What makes a better antibody against a KTSC domain-containing protein

The target is a KTSC domain-containing protein from Betaproteobacteria: MEMRPMNGGNLKAAGYDERTRKLVIELTSGTFEYSGVSPEIWRRLASATSPWSYFRDNVDEEFVAKRVR

The starting antibody Fv, numbered sequentially along each chain: VH: QVQLVQSGAEVKKPGSSVKVSCKASGYTFTRNEYHWVRQAPGQGLEWIGVIDAFDDKIAYNQKFKGRATITADKSTSTAYMELSSLRSEDTAVYYCARDDYYAAGAFGAIDVWGQGTLVTVSS VL: QIQLTQSPSSLSASVGDRVTITCSASSSSNSFYWYQQKPGKAPKAWIYKASNLASGVPSRFSGSGSGTDYTLTISSLQPEDFATYYCQQKKKSTVTFGGGTKVEIK

Predicted starting complex, target first:
């Protein structure tokens, strides 16, 4: 999975695999995997003007996190 | 060492305003969200609103929109909540509380609460 | 607008009893929490993200659920568990608390 830097504060990096619909979020506190994430959510996260706010509202609230690191 | 210290109790008349302060210490103020929650005597918890001290975004409970004003002063590490047009039903303990969404996989919990500020509205 | 229906509003139970508190949300969000409040004190964060116990919370407490339906269970009630418990959900930066469940020791 290719990780995309999210520099500018709240997220370190994120990556998405459309085939598995898994979104991986790298935070200062660890790395978390979210399953069942649509490609549209990834596209909006990747282009958001506030990726942290988008993540909180549309990923963390809507999907179950699994700590992977 | 991490704490939120609120301003003291207030007695107010109907129609006036109150501004409650909440001073943070023992951590970096701008990495948190600060919530305001009130509790009337014998009643449950009621959320008023939140300010994100990182980007100054504010959200209000619709019930309080137009009467509540939430602000933060980064230079003094202090959050404020002002409630206007006070009524007797606004008598409550007002809490400020920290949402440490960024630390240690805390998962965005409201984890540190101030001691509460009793506001009594009576004629 | 999110509504949380917490049941029961109060209960009386004996030391050693199993206690179950439920919370139903009008809208789905996995940002879901439980708080304990004792009289005259501020609430304490108790259970994070439905099932993760806060530091210092005894293992007799457990939480479960996802989406709209959540449960807090005390497997063997102790005298120090006398308190009011609140559920809380976050969605789109908006926070809602349940009405609370007062747990009284018989």
């Amino acid at each position: 999975m290719e990780m995309r830097p999210m520099n500018g504060g709240n997220l370190k990096a994120a990556g998405y695999d459309e085939r598995t619909r898994k979104l991986v979020i790298e935070l200062t506190s660890g790395t978390f995997e979210y399953s069942g994430v649509s490609p549209e959510i990834w596209r909006r996260l990747a282009s958001a003007t506030s990726p942290w706010s988008y993540f909180r509202d549309n990923v963390d609230e809507e999907f179950v996190a699994k700590r992977v690191r | 060492q991490v704490q939120l210290v609120q301003s003291g109790a207030e007695v107010k008349k109907p129609g006036s305003s109150v501004k409650v302060s909440c001073k943070a210490s023992g951590y970096t103020f701008t990495r948190n969200e600060y919530h305001w929650v009130r509790q009337a005597p014998g009643q449950g918890l009621e959320w008023i609103g939140v300010i994100d001290a990182f980007d100054d975004k504010i959200a209000y409970n619709q019930k309080f929109k137009g009467r509540a004003t939430i602000t933060a002063d980064k230079s003094t590490s202090t959050a404020y909540m002002e409630l206007s047009s006070l009524r007797s039903e606004d008598t409550a303990v007002y809490y400020c509380a920290r949402d440490d969404y960024y630390a240690a996989g805390a998962f965005g919990a409201i984890d540190v609460w101030g001691q509460g500020t009793l506001v009594t509205v009576s004629s | 607008q999110i509504q949380l229906t917490q049941s029961p509003s109060s209960l009386s139970a004996s030391v050693g009893d199993r206690v179950t508190i439920t919370c139903s949300a009008s809208s789905s969000s996995n940002s879901f929490y439980w708080y304990q409040q004792k009289p005259g004190k501020a609430p304490k964060a108790w259970i994070y993200k439905a099932s993760n116990l806060a530091s210092g919370v005894p293992s007799r407490f457990s939480g479960s659920g996802s989406g709209t339906d959540y449960t807090l269970t005390i497997s063997s009630l102790q005298p120090e568990d006398f308190a009011t418990y609140y559920c809380q959900q976050k969605k789109k930066s908006t926070v809602t608390f349940g009405g609370g469940t007062k747990v009284e020791i018989k």

All structures and binding changes here are computed predictions, not laboratory measurements.

Problem. The first design puts asparagine in place of light Ser93 in CDR-L3, whose contacts are unknown because the starting antibody cannot be placed reliably on the target. True or false: it is predicted to outperform the start.

Solution. False, the two are predicted to tie. Light Asn93 only grazes target Glu61, apparently adding little, so serine stays.

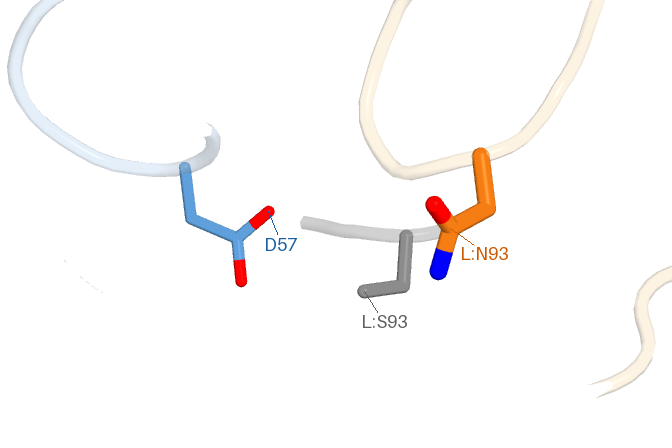
Asparagine (orange) in place of light Ser93 (gray), with target Asp57 (blue). Throughout, dashed lines are the polar contacts of just the one model drawn; the text counts only contacts that most of the models share.

Problem. Next comes threonine in place of heavy Tyr102 in CDR-H3, whose contacts are likewise unknown. Is this a predicted upgrade for binding?

Solution. Yes, it is a predicted upgrade, and it is kept. Heavy Thr102 only brushes target Ser29, which does not explain the gain.

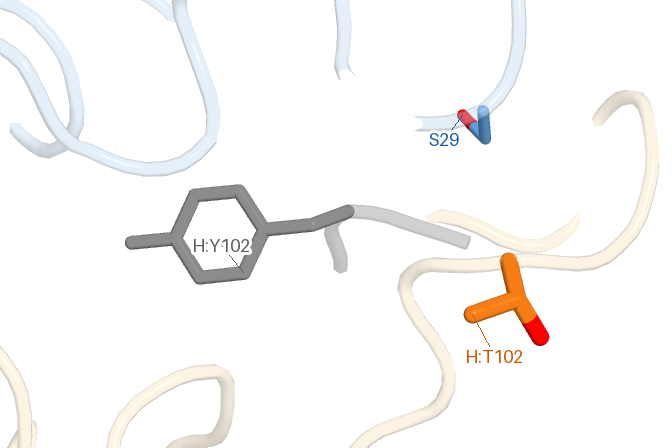
Threonine in place of heavy Tyr102, with target Ser29 and the old binder overlaid on the new pose.

Problem. Heavy Asp52 in CDR-H2 forms a salt bridge with target Arg56. Could you say whether tyrosine in its place improves predicted affinity?

Solution. Yes, predicted affinity improves, and the mutation carries forward. Heavy Tyr52 rests against target Trp52 and hydrogen-bonds to the backbone of target Gly8 and Asn10. Heavy Glu33 also gains a hydrogen bond to target Trp52. A ring with a polar tip seems to suit this spot better than a short acid.

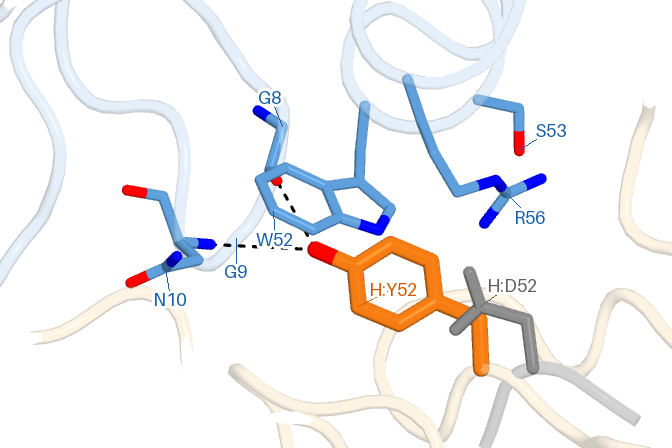
Tyrosine in place of heavy Asp52, with target Gly8, Asn10, Trp52 and Arg56.

Problem. Heavy Phe107 in CDR-H3 lies against target Leu27, Phe32 and Ala65. Predict which way arginine in its place shifts affinity.

Solution. Downward; affinity is expected to drop, so phenylalanine stays. Heavy Arg107 still meets target Phe32 and gains a salt bridge to target Asp60, but leaves the leucine and alanine. The charge pair probably cannot repay the lost hydrophobic packing.

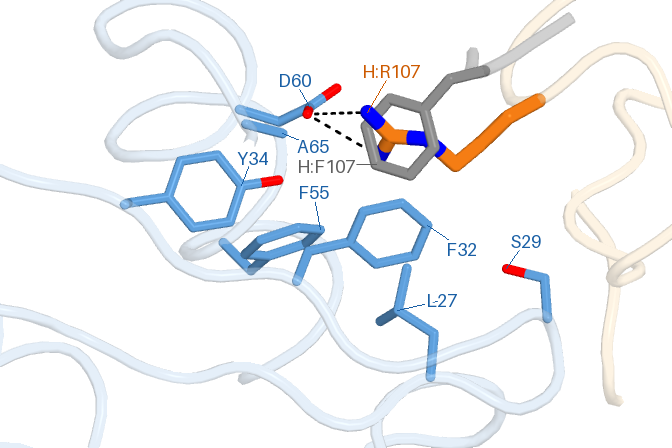
Arginine in place of heavy Phe107, with target Leu27, Phe32, Asp60 and Ala65.

Problem. Light Lys49 in CDR-L2 forms a salt bridge with target Asp60 and hydrogen-bonds to its backbone. Rank glutamine in its place against the best design so far: which is predicted to bind more strongly?

Solution. The best design so far is predicted to be stronger and is retained. Light Gln49 finds no lasting contact, the antibody shifts, and heavy Tyr52 loses its bonds to the target backbone. The lysine's charge may anchor the whole arrangement.

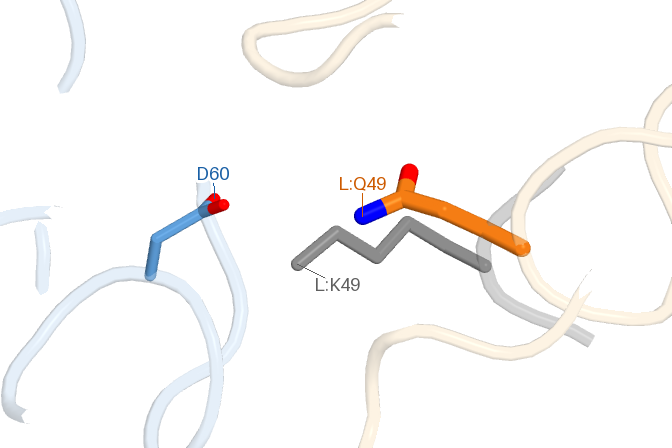
Glutamine in place of light Lys49, with target Asp60.

Problem. This design has arginine in place of heavy Tyr101 in CDR-H3 and tyrosine in place of light Ser29 in CDR-L1. Heavy Tyr101 leans on target Trp52, with its backbone bonded to target Ser29, while light Ser29 skims target Glu61. Is predicted binding up, down or flat?

Solution. Down, and neither mutation is kept. Heavy Arg101 still touches target Trp52 and pairs with target Asp60, but sits near the positive target Arg56. Light Tyr29 holds nothing steadily, and light Lys49 loses its salt bridge. Repulsion and competition for the aspartate are plausible causes, though the mutations' effects cannot be separated.

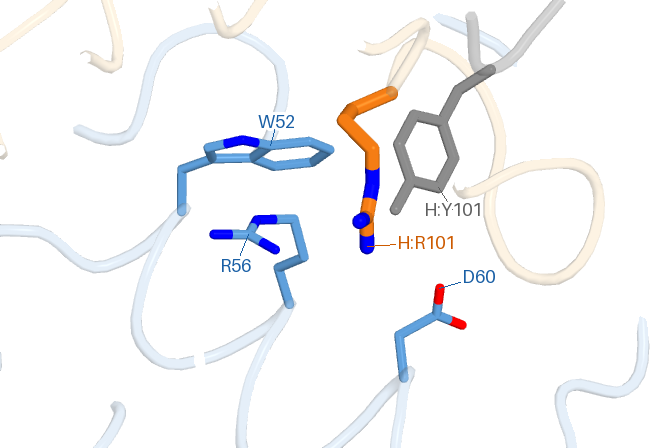
Arginine in place of heavy Tyr101, with target Trp52, Arg56 and Asp60 and the old binder overlaid on the new pose.

Problem. Heavy Glu33 in CDR-H1 hydrogen-bonds to target Trp52 and lies along target Arg56 in a salt bridge. True or false: aspartate in its place is predicted to outperform the best design so far.

Solution. False, it is predicted to underperform, so glutamate stays. Heavy Asp33 preserves the hydrogen bond and salt bridge, but heavy Tyr52 lets go of target Gly8 and Asn10. Reaching the same partners with a shorter side chain may pull neighboring loops out of position.

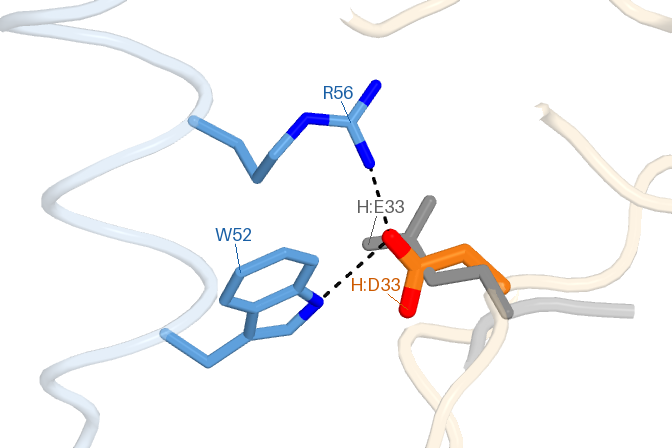
Aspartate in place of heavy Glu33, with target Trp52 and Arg56.

Problem. Take serine in place of heavy Ala103 in CDR-H3 with arginine in place of light Lys90 in CDR-L3. The old residues just graze target Arg67 and Glu61, respectively. Is the pair a predicted upgrade?

Solution. Yes, it is a predicted upgrade, and both carry forward. Light Arg90 forms salt bridges with target Asp57 and Glu61 and lies against target Arg56 despite their like charges. Heavy Asp99 gains a salt bridge to that target arginine, while heavy Ser103 has no stable contact. This charge network may explain the gain, though this design alone cannot assign the credit.

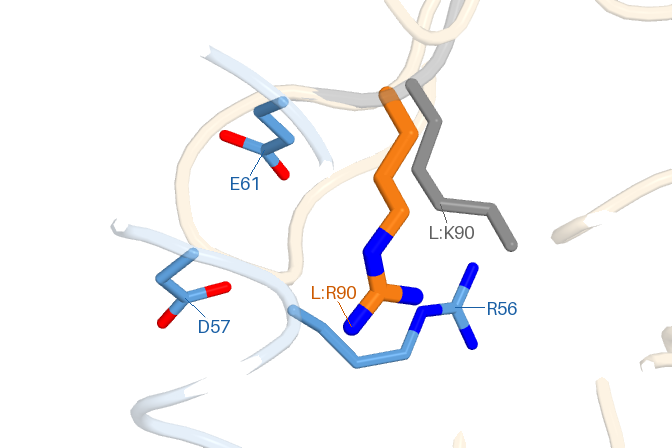
Arginine in place of light Lys90, with target Arg56, Asp57 and Glu61.

Problem. The neighboring light Lys91 scarcely reaches target Glu61. Can you tell whether arginine in its place improves predicted affinity?

Solution. No, predicted affinity is about steady, and lysine stays. Light Arg91 makes the same faint contact, so the choice between these bases seems to matter little here.

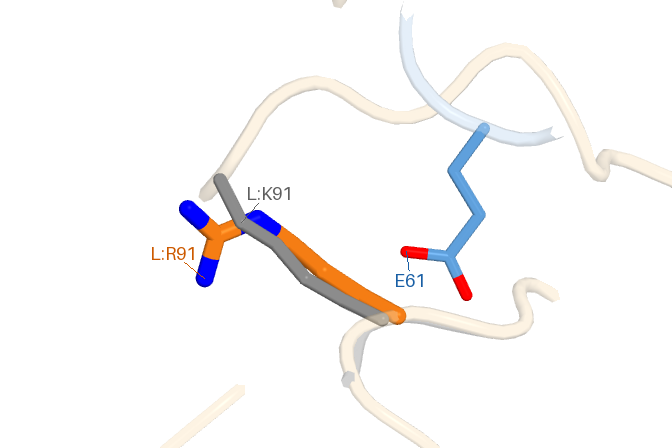
Arginine in place of light Lys91, with target Glu61.

Problem. Heavy Tyr52 contacts target Trp52 and the backbone of target Gly8 and Asn10. Predict how affinity moves with aspartate back in its place.

Solution. Downward; predicted affinity falls sharply, and tyrosine stays. Heavy Asp52 offers only a hydrogen bond to target Ser53, and heavy Glu33 loses its bond to target Trp52. The ring likely supports its neighbor as well as making its own contacts.

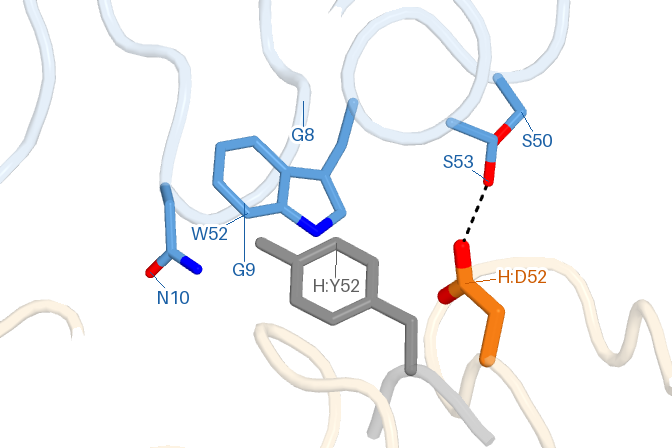
Aspartate in place of heavy Tyr52, with target Gly8, Asn10, Trp52 and Ser53.

Problem. Heavy Asp99 in CDR-H3 forms a salt bridge with target Arg56. Which is predicted to bind more strongly, the design with tyrosine in its place or the best design so far?

Solution. The best design so far keeps its predicted lead. Heavy Tyr99 presses against target Trp52 and Arg56 and hydrogen-bonds to the latter, but the salt bridge goes, as do the bonds from heavy Tyr52 to the target backbone. Lost charge and added bulk may both contribute.

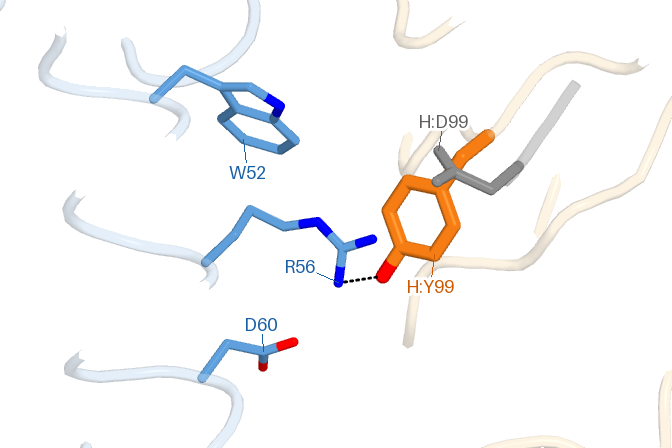
Tyrosine in place of heavy Asp99, with target Trp52, Arg56 and Asp60.

Problem. Heavy Tyr101 now sits among target Leu27, Trp52, Arg56 and Asp60, hydrogen-bonding to the arginine and aspartate and, through its backbone, to target Ser29. With tryptophan in its place, is predicted binding up, down or flat?

Solution. Up, and tryptophan is kept. Heavy Trp101 nestles among target Leu27, Phe32, Trp52, Phe55 and Arg56, with its backbone bonded to target Ser29 and Arg67. Heavy Phe107 also gains contact with target Ala65. Filling this largely hydrophobic pocket appears to outweigh the lost side-chain hydrogen bonds.

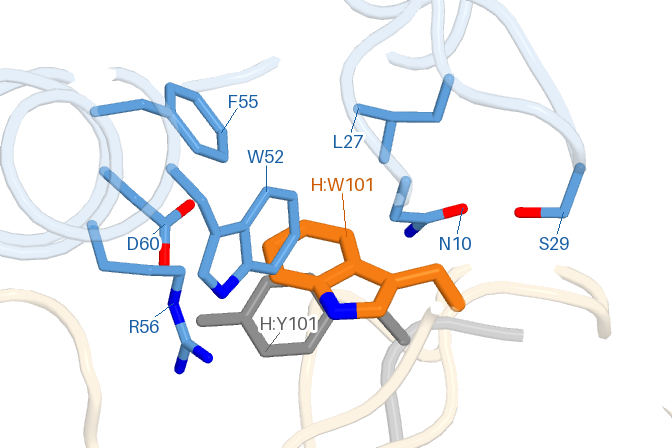
Tryptophan in place of heavy Tyr101, with target Leu27, Ser29, Trp52, Phe55 and Arg56.

Problem. Light Ser31 in CDR-L1 only brushes target Arg56, Asp60 and Glu61. True or false: tyrosine in its place is predicted to outperform the best design so far.

Solution. False, it is predicted to underperform by a wide margin, so serine stays. Light Tyr31 lies against target Asp60 and Glu61 and hydrogen-bonds to the aspartate. However, heavy Trp101 loses target Phe55 and heavy Phe107 loses target Ala65, suggesting that bulk here levers CDR-H3 away from the pocket.

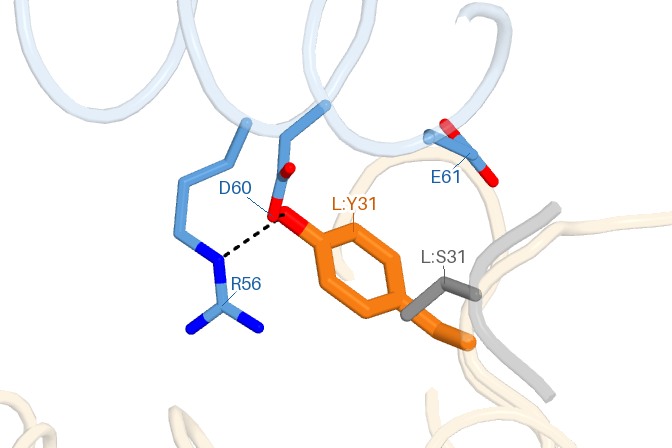
Tyrosine in place of light Ser31, with target Arg56, Asp60 and Glu61.

Problem. Consider serine in place of heavy Glu33 with tryptophan in place of light Lys92 in CDR-L3. The glutamate holds target Trp52 and Arg56, and the lysine hydrogen-bonds to target Asn58, the backbone of target Asp57 and, through its own backbone, target Glu61. Is this a predicted upgrade?

Solution. No, it is a large predicted downgrade, and both are dropped. Heavy Ser33 has no lasting contact, and light Trp92 keeps only the bond to target Glu61. Polar contacts vanish at both sites, and either loss could dominate.

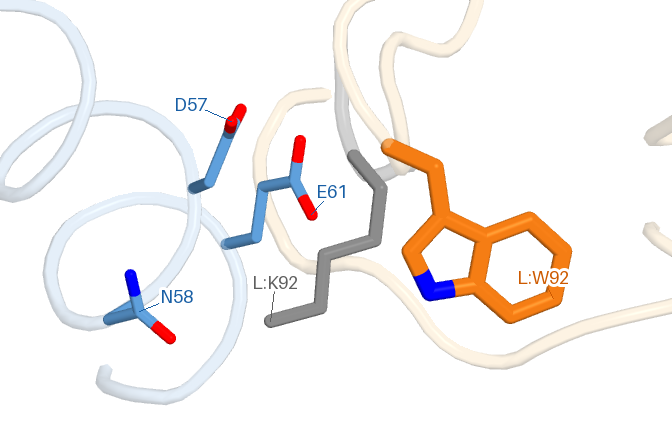
Tryptophan in place of light Lys92, with target Asp57, Asn58 and Glu61.

Problem. Light Arg90 bridges target Asp57 and Glu61 beside target Arg56. Could you say whether lysine back in its place improves predicted affinity?

Solution. No, predicted affinity drops, and arginine stays. Light Lys90 keeps the salt bridge to target Glu61 but loses target Asp57. Arginine's broad charged group probably spans these acids more readily.

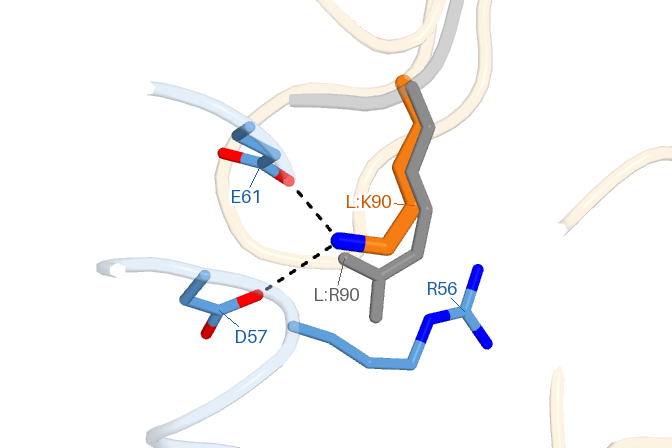
Lysine in place of light Arg90, with target Arg56, Asp57 and Glu61.

Problem. Now lysine in place of that bridging light Arg90 comes with alanine in place of light Ser31, which skims target Arg56, Asp60 and Glu61. Predict the direction of the affinity shift.

Solution. Neither direction; predicted affinity is about unchanged, and the pair is not adopted. Light Lys90 here reaches both target Asp57 and Glu61, light Ala31 grazes target Glu61, and heavy Phe107 gains target Leu27. Since lysine alone does worse, the small alanine seems to compensate, perhaps by letting the loops settle closer.

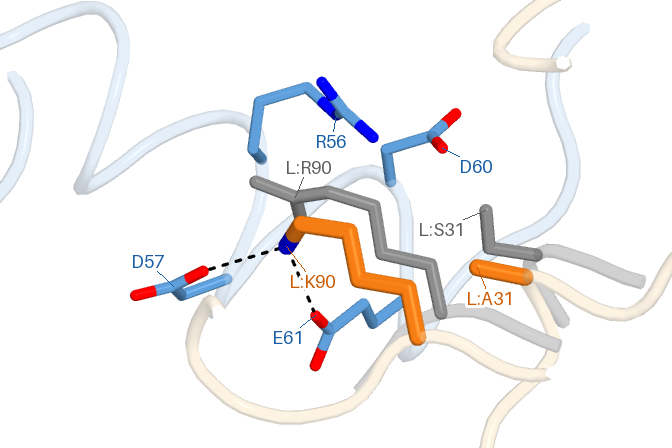
Lysine in place of light Arg90 and alanine in place of light Ser31, with target Arg56, Asp57, Asp60 and Glu61.

Problem. Heavy Asp99 now makes only glancing contact with target Trp52 and Arg56. Rank asparagine in its place against the best design so far for predicted binding.

Solution. The best design so far is predicted to bind more strongly, so aspartate stays. Heavy Asn99 has no stable partner, and heavy Trp101 loses target Leu27. As asparagine is similar in size, the negative charge near target Arg56 probably matters even without close contact.

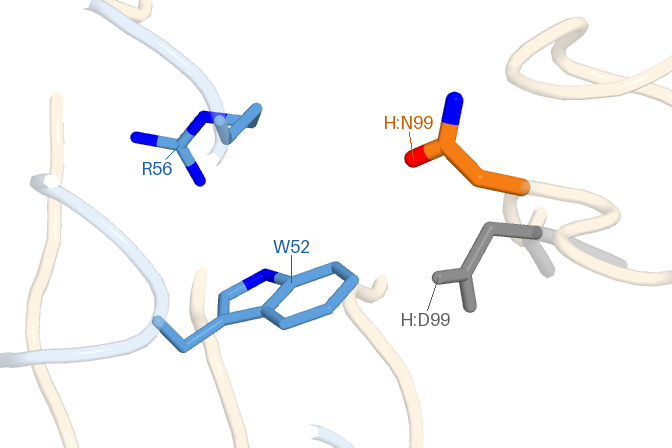
Asparagine in place of heavy Asp99, with target Trp52 and Arg56.

Problem. Light Ser31 still sits at the fringe of target Arg56, Asp60 and Glu61. Up, down or flat: predicted binding with arginine in its place?

Solution. Far down, and serine stays. Light Arg31 meets target Asp60 and Glu61, forming a salt bridge with the aspartate. Yet heavy Trp101 loses target Leu27 and Phe55, and heavy Phe107 loses target Ala65. As with tyrosine, a large side chain seems to gain local contacts at the pocket's expense.

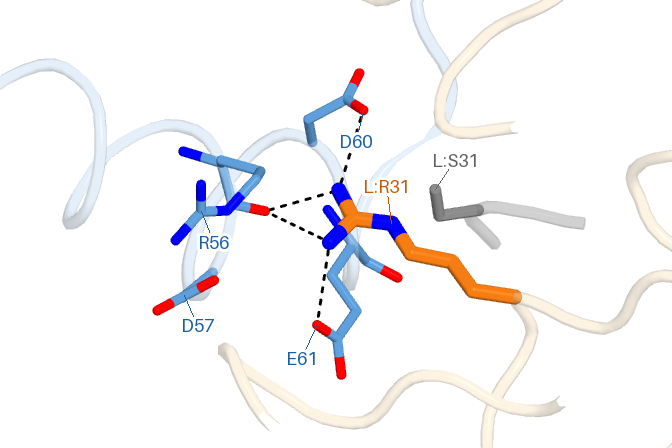
Arginine in place of light Ser31, with target Arg56, Asp57, Asp60 and Glu61.

The best design overall is: VH: QVQLVQSGAEVKKPGSSVKVSCKASGYTFTRNEYHWVRQAPGQGLEWIGVIYAFDDKIAYNQKFKGRATITADKSTSTAYMELSSLRSEDTAVYYCARDDWTSAGAFGAIDVWGQGTLVTVSS VL: QIQLTQSPSSLSASVGDRVTITCSASSSSNSFYWYQQKPGKAPKAWIYKASNLASGVPSRFSGSGSGTDYTLTISSLQPEDFATYYCQQRKKSTVTFGGGTKVEIK

It carries tyrosine in place of heavy Asp52, tryptophan in place of heavy Tyr101, threonine in place of heavy Tyr102, serine in place of heavy Ala103 and arginine in place of light Lys90. Its interface is modelled with confidence, and it is predicted to bind far better than the start.

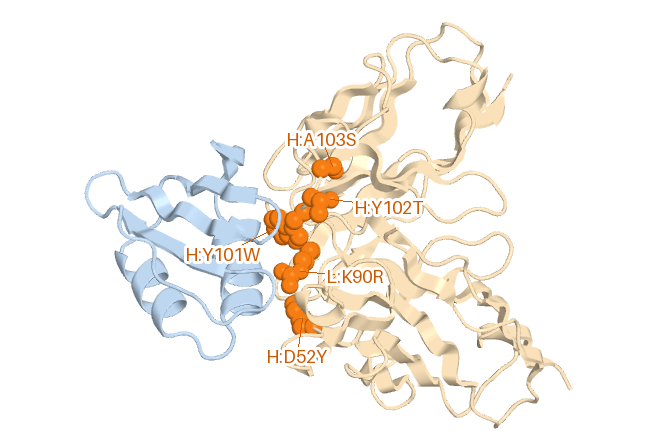
The final complex, with the target pale blue, the binder pale orange and side chains that differ from the start as orange spheres.

Against this target, the predictions favor aromatic side chains on the hydrophobic surface: tryptophan at heavy 101 among target Leu27, Phe32, Trp52 and Phe55, phenylalanine at heavy 107 on target Phe32 and Ala65, and tyrosine at heavy 52 against target Trp52. That tyrosine's packing persists in the final model, though its bonds to the target backbone do not. Threonine is preferred to tyrosine at heavy 102, beside target Ser29, for reasons that remain unclear.

Around that core, they favor complementary charge. Heavy Glu33 and Asp99 face target Arg56, while light Lys49, Arg90 and Lys92 meet the acidic helix carrying target Asp57, Asp60 and Glu61. They disfavor shortening heavy Glu33, neutralizing heavy Asp99 or light Lys49, and putting arginine at heavy 107. Light 31 is best kept small, since the new contacts of a bulky residue there come with poorer modelled packing in the core.